Editing a helical minibinder against armadillo repeat-containing protein 8

Target sequence: MLPTCLHTESLLLPLLIRQHIDQIMSSHGKQILQAVTLILEAEHSVEVKEQTLCILANIADGNTAKEILMTNDDMLQKIKYYMGHSNVKLQLAATFCVSNLIWNEEDVQAVVSSDCSPKGQHSSGSQERQDKLREMGFVDILHKLTQASDPNLCDRAKTAMQQYLA

Starting minibinder, 79 residues: NEFAEEIMDLFDELFDFASTGASEEERDKFAKKMRKKSAKLAKKVDDSDIDEVEKAALKKLQKLFLLMFRVFMAALENQ

Predicted complex (target, then binder):
């Protein structure tokens, strides 16, 4: 009873959000990423930078944005820079984005689709994303962040590191 | 779902506006309009009898719209 109820509720919420995020990114993704890049490269307040990183974190929950971000090394380097920033709010927002890029959505898809091979993209395998981000140095930064004094940053970093359990 | 379509229309309206060479006065008018439309939709969602899971998803989409709205308006001022 309880596992089934929790399972159903959890799956419905992520699917609803992802479908709409994917629709937004299909229609406006280039424009969104151009604006994000402009803001992250220029001088702006911490508040505007945080809001911009939060946009990235939210869209990274969608499959379309995962593909675009994982093929944009310049953007990935910007995200990594903010994970090492002196301001903890910027670190947290960037870490949320990386956590969503790392996340293994196969568990969710397998439960929703009784038969599946995921319908998702060939590169939707979280292993490929995890391997690339490790090679780019994200795992080393996450490991350091698991020791952060800020409890929210520490907890988010630990959540992301669970996908790299070796 | 009808609320989801209204939210998606807000995204379209934002991005259509961002493609124009709007004056400062036009940006101020647009910002006031979008804040009003966004607040009305949030109240409609809050007052509705739709499922709580669907309501939570709509609220997250609304939050995402507000984030993008603020960032795009800031980006337009820098051009």
């Amino acid at each position: 009873m309880l596992p089934t109820c929790l399972h159903t509720e959890s799956l419905l919420l992520p699917l609803l959000i992802r479908q709409h995020i994917d629709q937004i990114m299909s229609s406006h993704g280039k424009q969104i990423l151009q604006a994000v890049t402009l803001i992250l490269e220029a001088e702006h307040s911490v508040e505007v930078k945080e809001q911009t990183l939060c946009i990235l974190a939210n869209i990274a929950d969608g499959n379309t944005a995962k593909e675009i971000l994982m093929t944009n090394d310049d953007m990935l380097q910007k995200i990594k820079y903010y994970m090492g920033h002196s301001n903890v709010k910027l670190q947290l927002a960037a870490t949320f984005c990386v956590s969503n890029l790392i996340w293994n959505e196969e568990d969710v898809q397998a439960v929703v689709s009784s038969d599946c091979s995921p319908k998702g993209q060939h590169s939707s395998g979280s292993q490929e994303r995890q391997d690339k981000l490790r090679e780019m140095g994200f795992v080393d930064i996450l490991h350091k962040l698991t020791q952060a004094s800020d409890p929210n940053l520490c907890d988010r970093a630990k959540t992301a590191m669970q996908q790299y359990l070796a | 779902n009808e609320f989801a379509e209204e939210i998606m229309d807000l995204f379209d309206e934002l991005f259509d506006f961002a493609s124009t060479g709007a004056s400062e006065e036009e940006r101020d008018k647009f910002a006031k309009k979008m804040r009003k439309k966004s607040a009305k939709l949030a109240k409609k969602v809050d007052d509705s009898d739709i499922d709580e899971v669907e309501k939570a998803a709509l609220k997250k989409l609304q939050k995402l719209f507000l984030l993008m709205f603020r960032v795009f308006m800031a980006a337009l001022e820098n051009q």

The target is armadillo repeat-containing protein 8 isoform X1 from Gymnodraco acuticeps, or possibly one domain of it. The site is mostly helical, with hydrophobic residues such as Leu16, Ile24, Ile32, Ala35, Ile39, Val48 and Ile55 lying among polar ones such as His20, His28, Gln31, Gln51 and Asn58. The binder meets it with helices 1 and 3.

All structures and effects here are computational predictions, with no experiments behind them. Each step is compared with the baseline, meaning the best design so far.

Step 1 is A56G, in helix 3, where the binder's Ala56 only grazes the target's Leu13. The edit is predicted to be neutral. Glycine makes no lasting target contact, and elsewhere the hydrogen bond from binder Ser19 to target Gln31 disappears. The methyl group probably contributes little, and the baseline stays as it is.

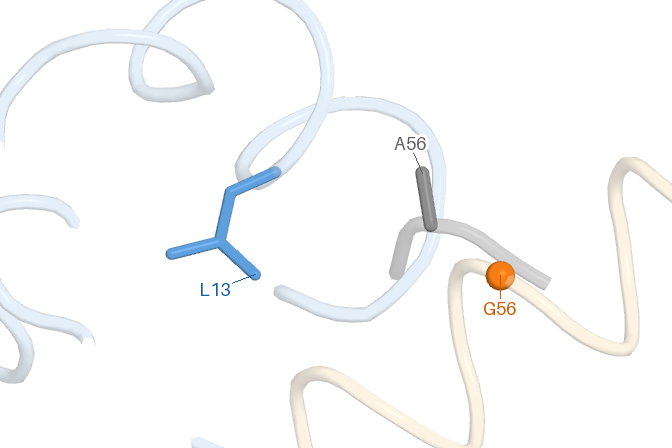
A56G beside target Leu13, with the old side chain in gray, the new one in orange and target residues in blue. Here and below, any dashes link polar atoms that lie close in one sampled model; the discussion ignores those that don't recur across predictions.

Step 2 is M68R. The binder's Met68, also in helix 3, rests against the target's Ile32 and Ile55. The predicted effect is strongly negative. The variant cannot be placed on the target with confidence, so there are no new contacts to read. A likely cause is that arginine brings a charge between hydrophobic side chains, which cannot make up for the water it would shed. Met68 stays.

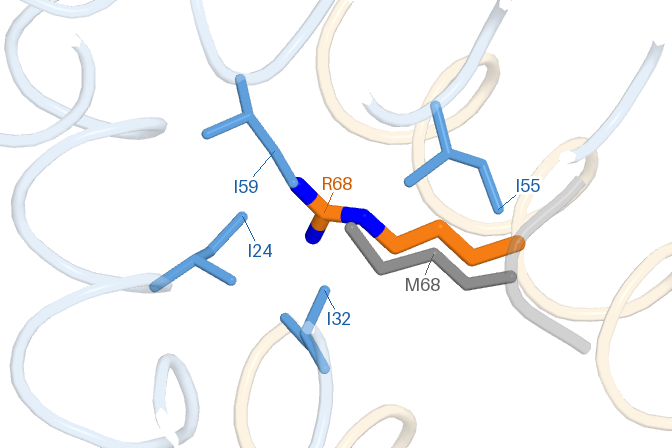
M68R with target Ile24, Ile32, Ile55 and Ile59.

Step 3, V71Q, replaces a helix 3 valine that packs against the target's Gln51 and Ile55. This is predicted to be highly deleterious. Again no reliable bound arrangement emerges. Glutamine is longer and ends in an amide that needs hydrogen-bond partners, so it plausibly fits poorly in a space suited to a compact hydrophobe. Val71 is retained.

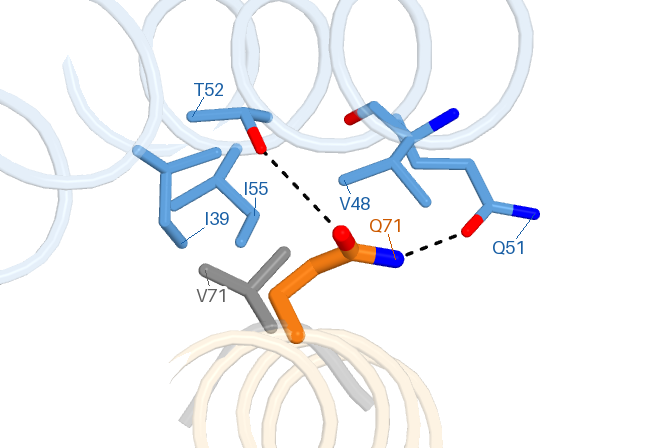
V71Q with target Ile39, Val48, Gln51, Thr52 and Ile55.

Step 4 returns to Met68 and its contacts with target Ile32 and Ile55, this time with M68A. The predicted effect is large and negative. Alanine hardly reaches Ile55 and loses Ile32. Elsewhere, binder Arg70 gains a salt bridge to target Glu47 and binder Asp12 packs against His28, while the Ser19 hydrogen bond and binder Val53's contact with Leu13 go. Taken with M68R, this suggests that position 68 needs both nonpolar character and enough bulk to fill the space. The edit is dropped.

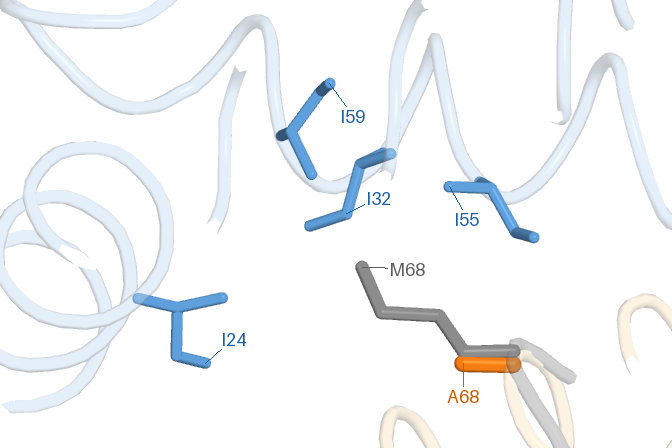
M68A with target Ile24, Ile32, Ile55 and Ile59.

Step 5 is M8I, in helix 1, where the binder's methionine lies across the target's His20, Gln23 and Ile24. The swap is predicted to be deleterious, though less so than the edits at 68 and 71. Isoleucine keeps Gln23 and Ile24 but loses His20, and the Ser19 hydrogen bond is absent too. Both side chains are hydrophobic, so shape is the likely issue: branched isoleucine lacks methionine's flexible reach. Met8 remains.

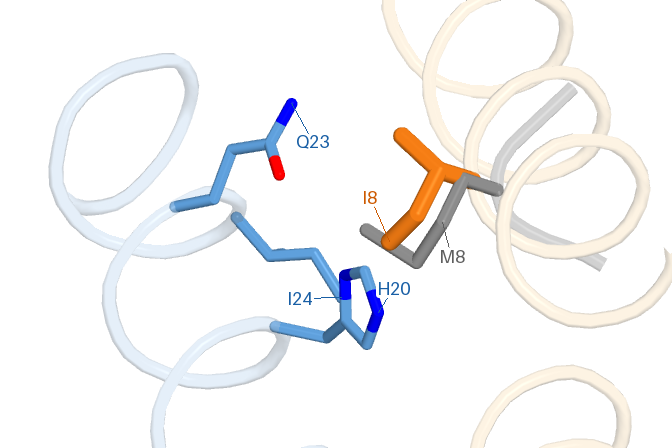
M8I with target His20, Gln23 and Ile24.

Step 6 is A75V, near the end of helix 3, where the binder's alanine touches the target's Ile39. The predicted effect is positive. Valine keeps that contact and adds target Ala35, so its extra methyl groups probably fill spare room on this hydrophobic patch. A75V joins the baseline.

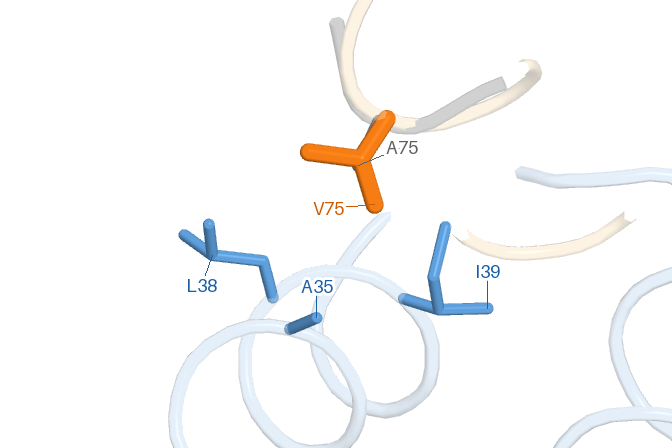
A75V with target Ala35, Leu38 and Ile39.

Step 7 pairs L67R with R70F in helix 3. The binder's Leu67 packs against the target's Gln51, Cys54 and Ile55, and its Arg70 against Gln51. Together the edits are predicted to be beneficial. Arg67 still lies on Cys54 and Ile55 and now hydrogen bonds to target Gln51 and Asn58, while Phe70 spreads over Glu47, Val48 and Gln51. Arginine may suit position 67 because its aliphatic stem can pack while its tip finds polar partners, and the ring at 70 offers a broad packing surface. Neither edit is tried alone, so the credit belongs to the pair, and both enter the baseline.

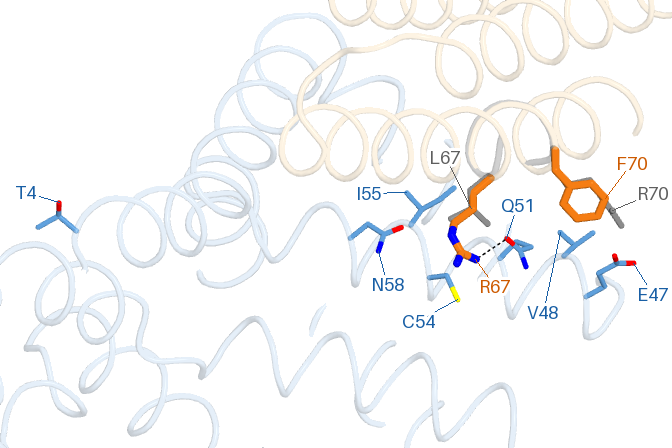
L67R and R70F with target Glu47, Val48, Gln51, Cys54, Ile55 and Asn58.

Step 8 combines K60R and R67M. In helix 3, Lys60 touches the target's Ile17, while Arg67 bonds to Gln51 and Asn58 and packs on Cys54 and Ile55. The predicted effect is neutral. Met67 preserves the packing without the hydrogen bonds. Arg60 contacts target Thr4, Leu6 and Ile17 and forms its own bond to Asn58, and binder Val75 loses Ala35. Gains at 60 may offset losses at 67, or neither may matter much. The baseline is unchanged.

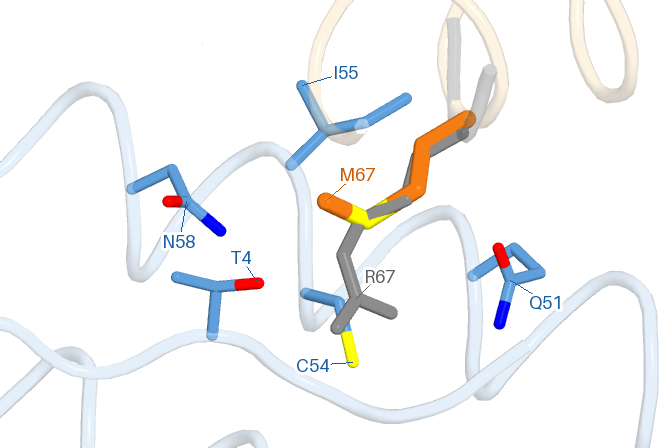
R67M with target Thr4, Gln51, Cys54, Ile55 and Asn58.

Step 9 is A74V, at a helix 3 alanine that sits against the target's Val48. It is predicted to be beneficial. Valine has the same partner, so no new contact explains the gain, although a larger nonpolar group may cover Val48 more snugly. The baseline takes on A74V.

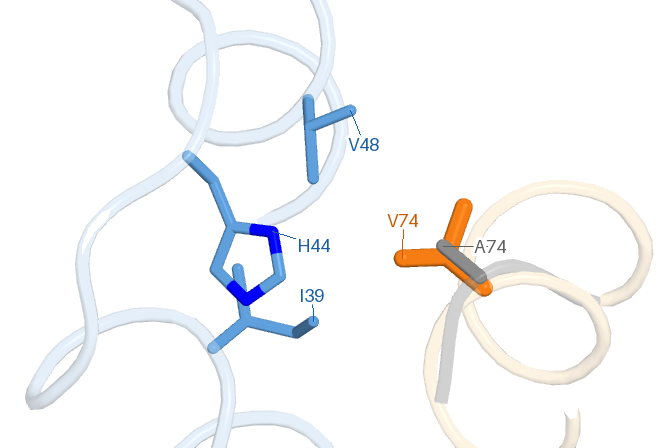
A74V with target Ile39, His44 and Val48.

Step 10 makes the same substitution in helix 1, A18V, where the binder's alanine just brushes the target's Gln31. Here the prediction is essentially no change. Valine also only brushes Gln31, and the backbone hydrogen bond between binder Phe15 and Gln31 is lost. Unlike positions 74 and 75, this one seems to have no hydrophobic partner to reward extra bulk. Ala18 stays.

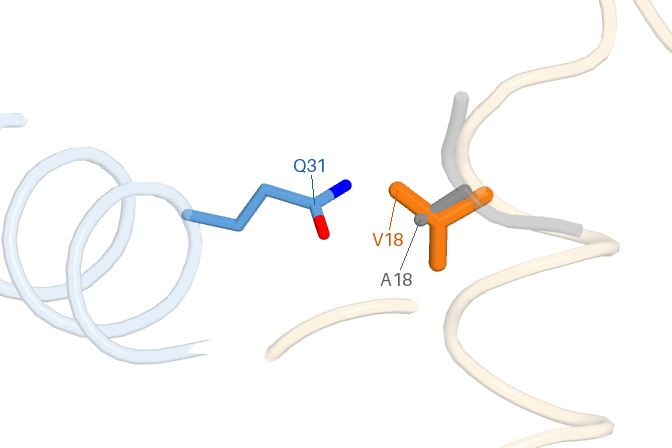
A18V with target Gln31.

Step 11 brings together F15M and E54R. Phe15, in helix 1, packs against the target's His28, Gln31 and Ile32 and has a backbone hydrogen bond to Gln31. Glu54, in helix 3, is barely in contact with target Leu16. The pair is predicted to be neutral. Met15 reproduces the phenylalanine's contacts, and Arg54 remains marginal. Nearby, binder Val53 picks up target Glu9 and Leu13, while binder Ala57 loses Leu16. Methionine appears able to stand in for the ring, but neither edit is kept.

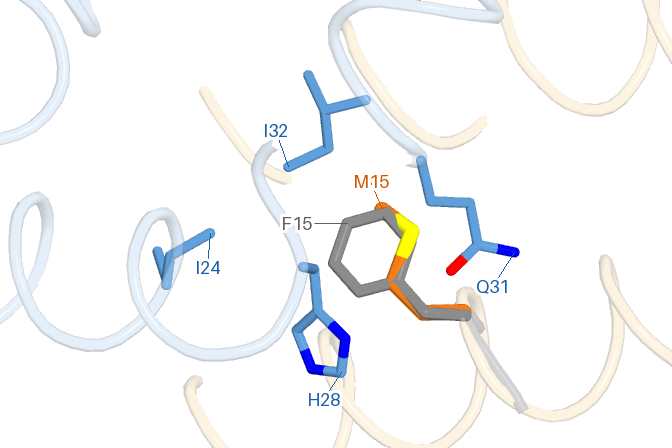
F15M with target Ile24, His28, Gln31 and Ile32.

Step 12 tries F15M alongside S19K. In the baseline, Phe15 covers target His28, Gln31 and Ile32, and Ser19, a turn along helix 1, hydrogen bonds to Gln31. The predicted effect is negligible. Met15 again holds the same contacts, while Lys19 lies against Gln31 without bonding to it. As step 1 also suggests, the serine's hydrogen bond seems dispensable. The baseline carries on without these edits.

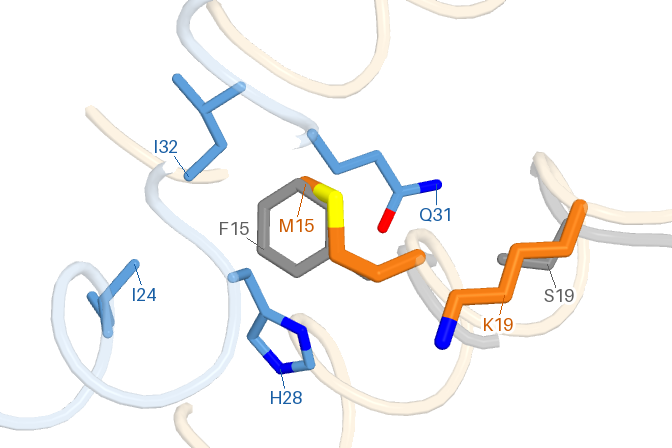
F15M and S19K with target Ile24, His28, Gln31 and Ile32.

Step 13 is A57E with F70L, both in helix 3. Ala57 touches the target's Leu16, and Phe70 covers Glu47, Val48 and Gln51. This combination is predicted to be neutral. Glu57 contacts target Leu13 and Ile17 instead, and Leu70 retains only Gln51. The ring's wider coverage may therefore be optional, unless the glutamate compensates for its loss. Both edits are set aside.

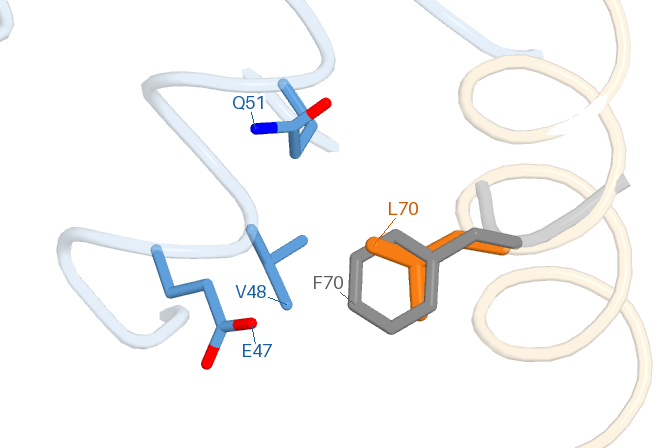
F70L with target Glu47, Val48 and Gln51.

Step 14, A4I, enlarges a residue at the start of helix 1 that packs against the target's His20. No appreciable effect is predicted. Isoleucine touches His20 and finds no further partner, so much of the added bulk probably goes unused. Ala4 is retained.

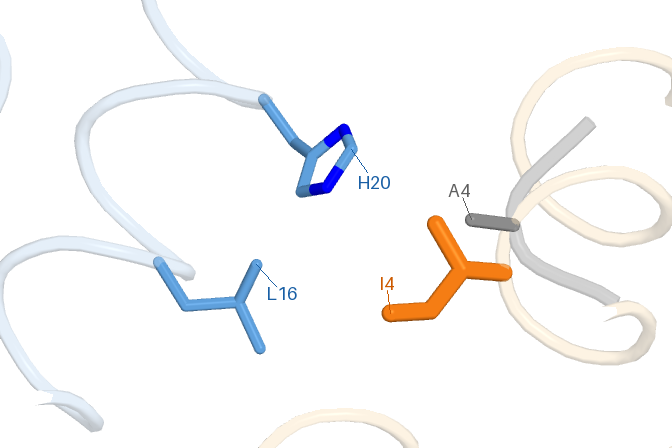
A4I with target Leu16 and His20.

Step 15 is D16S, at a helix 1 aspartate with no persistent target contact. The predicted effect is neutral. Serine does not engage the target either, although distant binder Ala57 gains a contact with target Ile17. The charge at this position seems to matter little, and the baseline keeps Asp16.

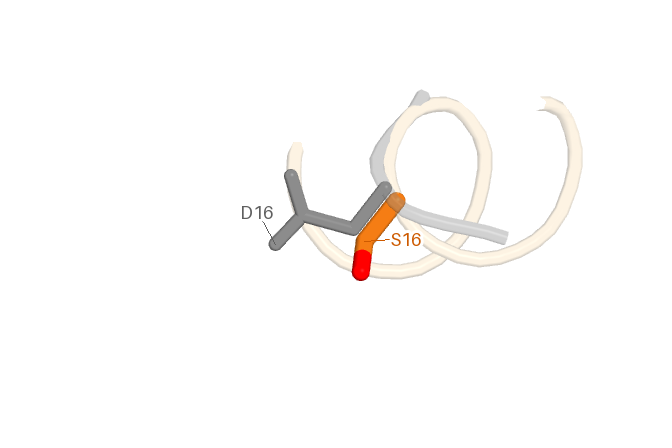
D16S, with no target residue near enough to be drawn.

Step 16 is E54F, at the helix 3 glutamate that skims the target's Leu16. The edit is predicted to be neutral. Phenylalanine does pack against Leu16, and binder Val53 gains Glu9 and Leu13, but binder Ala57 trades Leu16 for Ile17. With arginine at 54 also part of a neutral variant, this end of the interface seems to rearrange its contacts without net benefit. Glu54 stays.

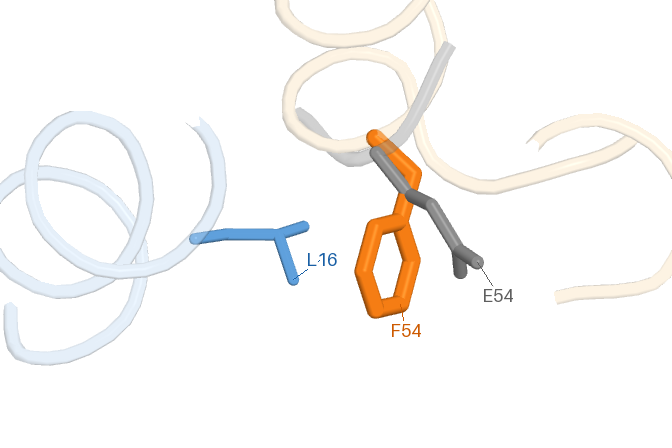
E54F with target Leu16.

The best design overall is the baseline from step 9, carrying L67R, R70F, A74V and A75V. It is predicted to be far better than the start, and its interface is modelled with confidence. In that model Arg67 bonds to target Gln51, though the bond to Asn58 seen in step 7 is absent.

Final sequence: NEFAEEIMDLFDELFDFASTGASEEERDKFAKKMRKKSAKLAKKVDDSDIDEVEKAALKKLQKLFLRMFFVFMVVLENQ

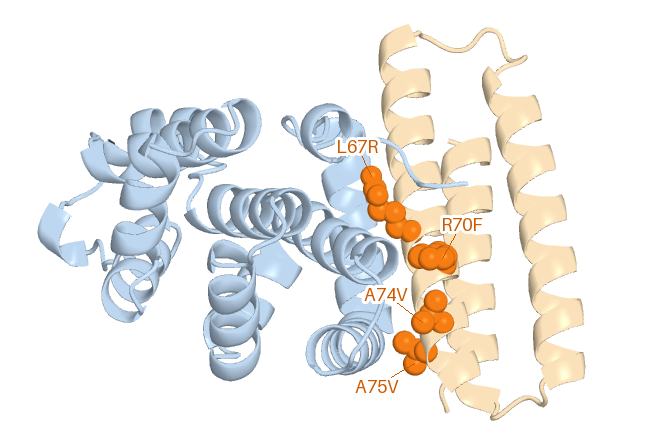
The final complex, with the target in pale blue, the binder in pale orange and side chains that differ from the start as orange spheres.

For this target, the predictions favor a hydrophobic anchor on helix 3: a long nonpolar side chain at binder position 68 against target Ile32 and Ile55, and a compact one at 71 against Gln51, Thr52 and Ile55. They prefer valine to alanine at 74 and 75, facing target Val48 and the Ala35 and Ile39 patch. Arg67 with Phe70 is favored as a pair, adding hydrogen bonding and packing around target Gln51, though neither is shown to be essential. Binder Leu61, Leu64 and Phe72 complete this face but are never varied.

On helix 1, the predictions favor flexible methionine at 8 across target His20, Gln23 and Ile24, and accept phenylalanine or methionine at 15 against His28, Gln31 and Ile32. The edits tried at binder positions 4, 16, 18, 19, 54, 56, 57 and 60, some only in pairs, bring no predicted gain. What the predictions argue against is charge or lost bulk at 68, a longer polar side chain at 71, and branched isoleucine at 8.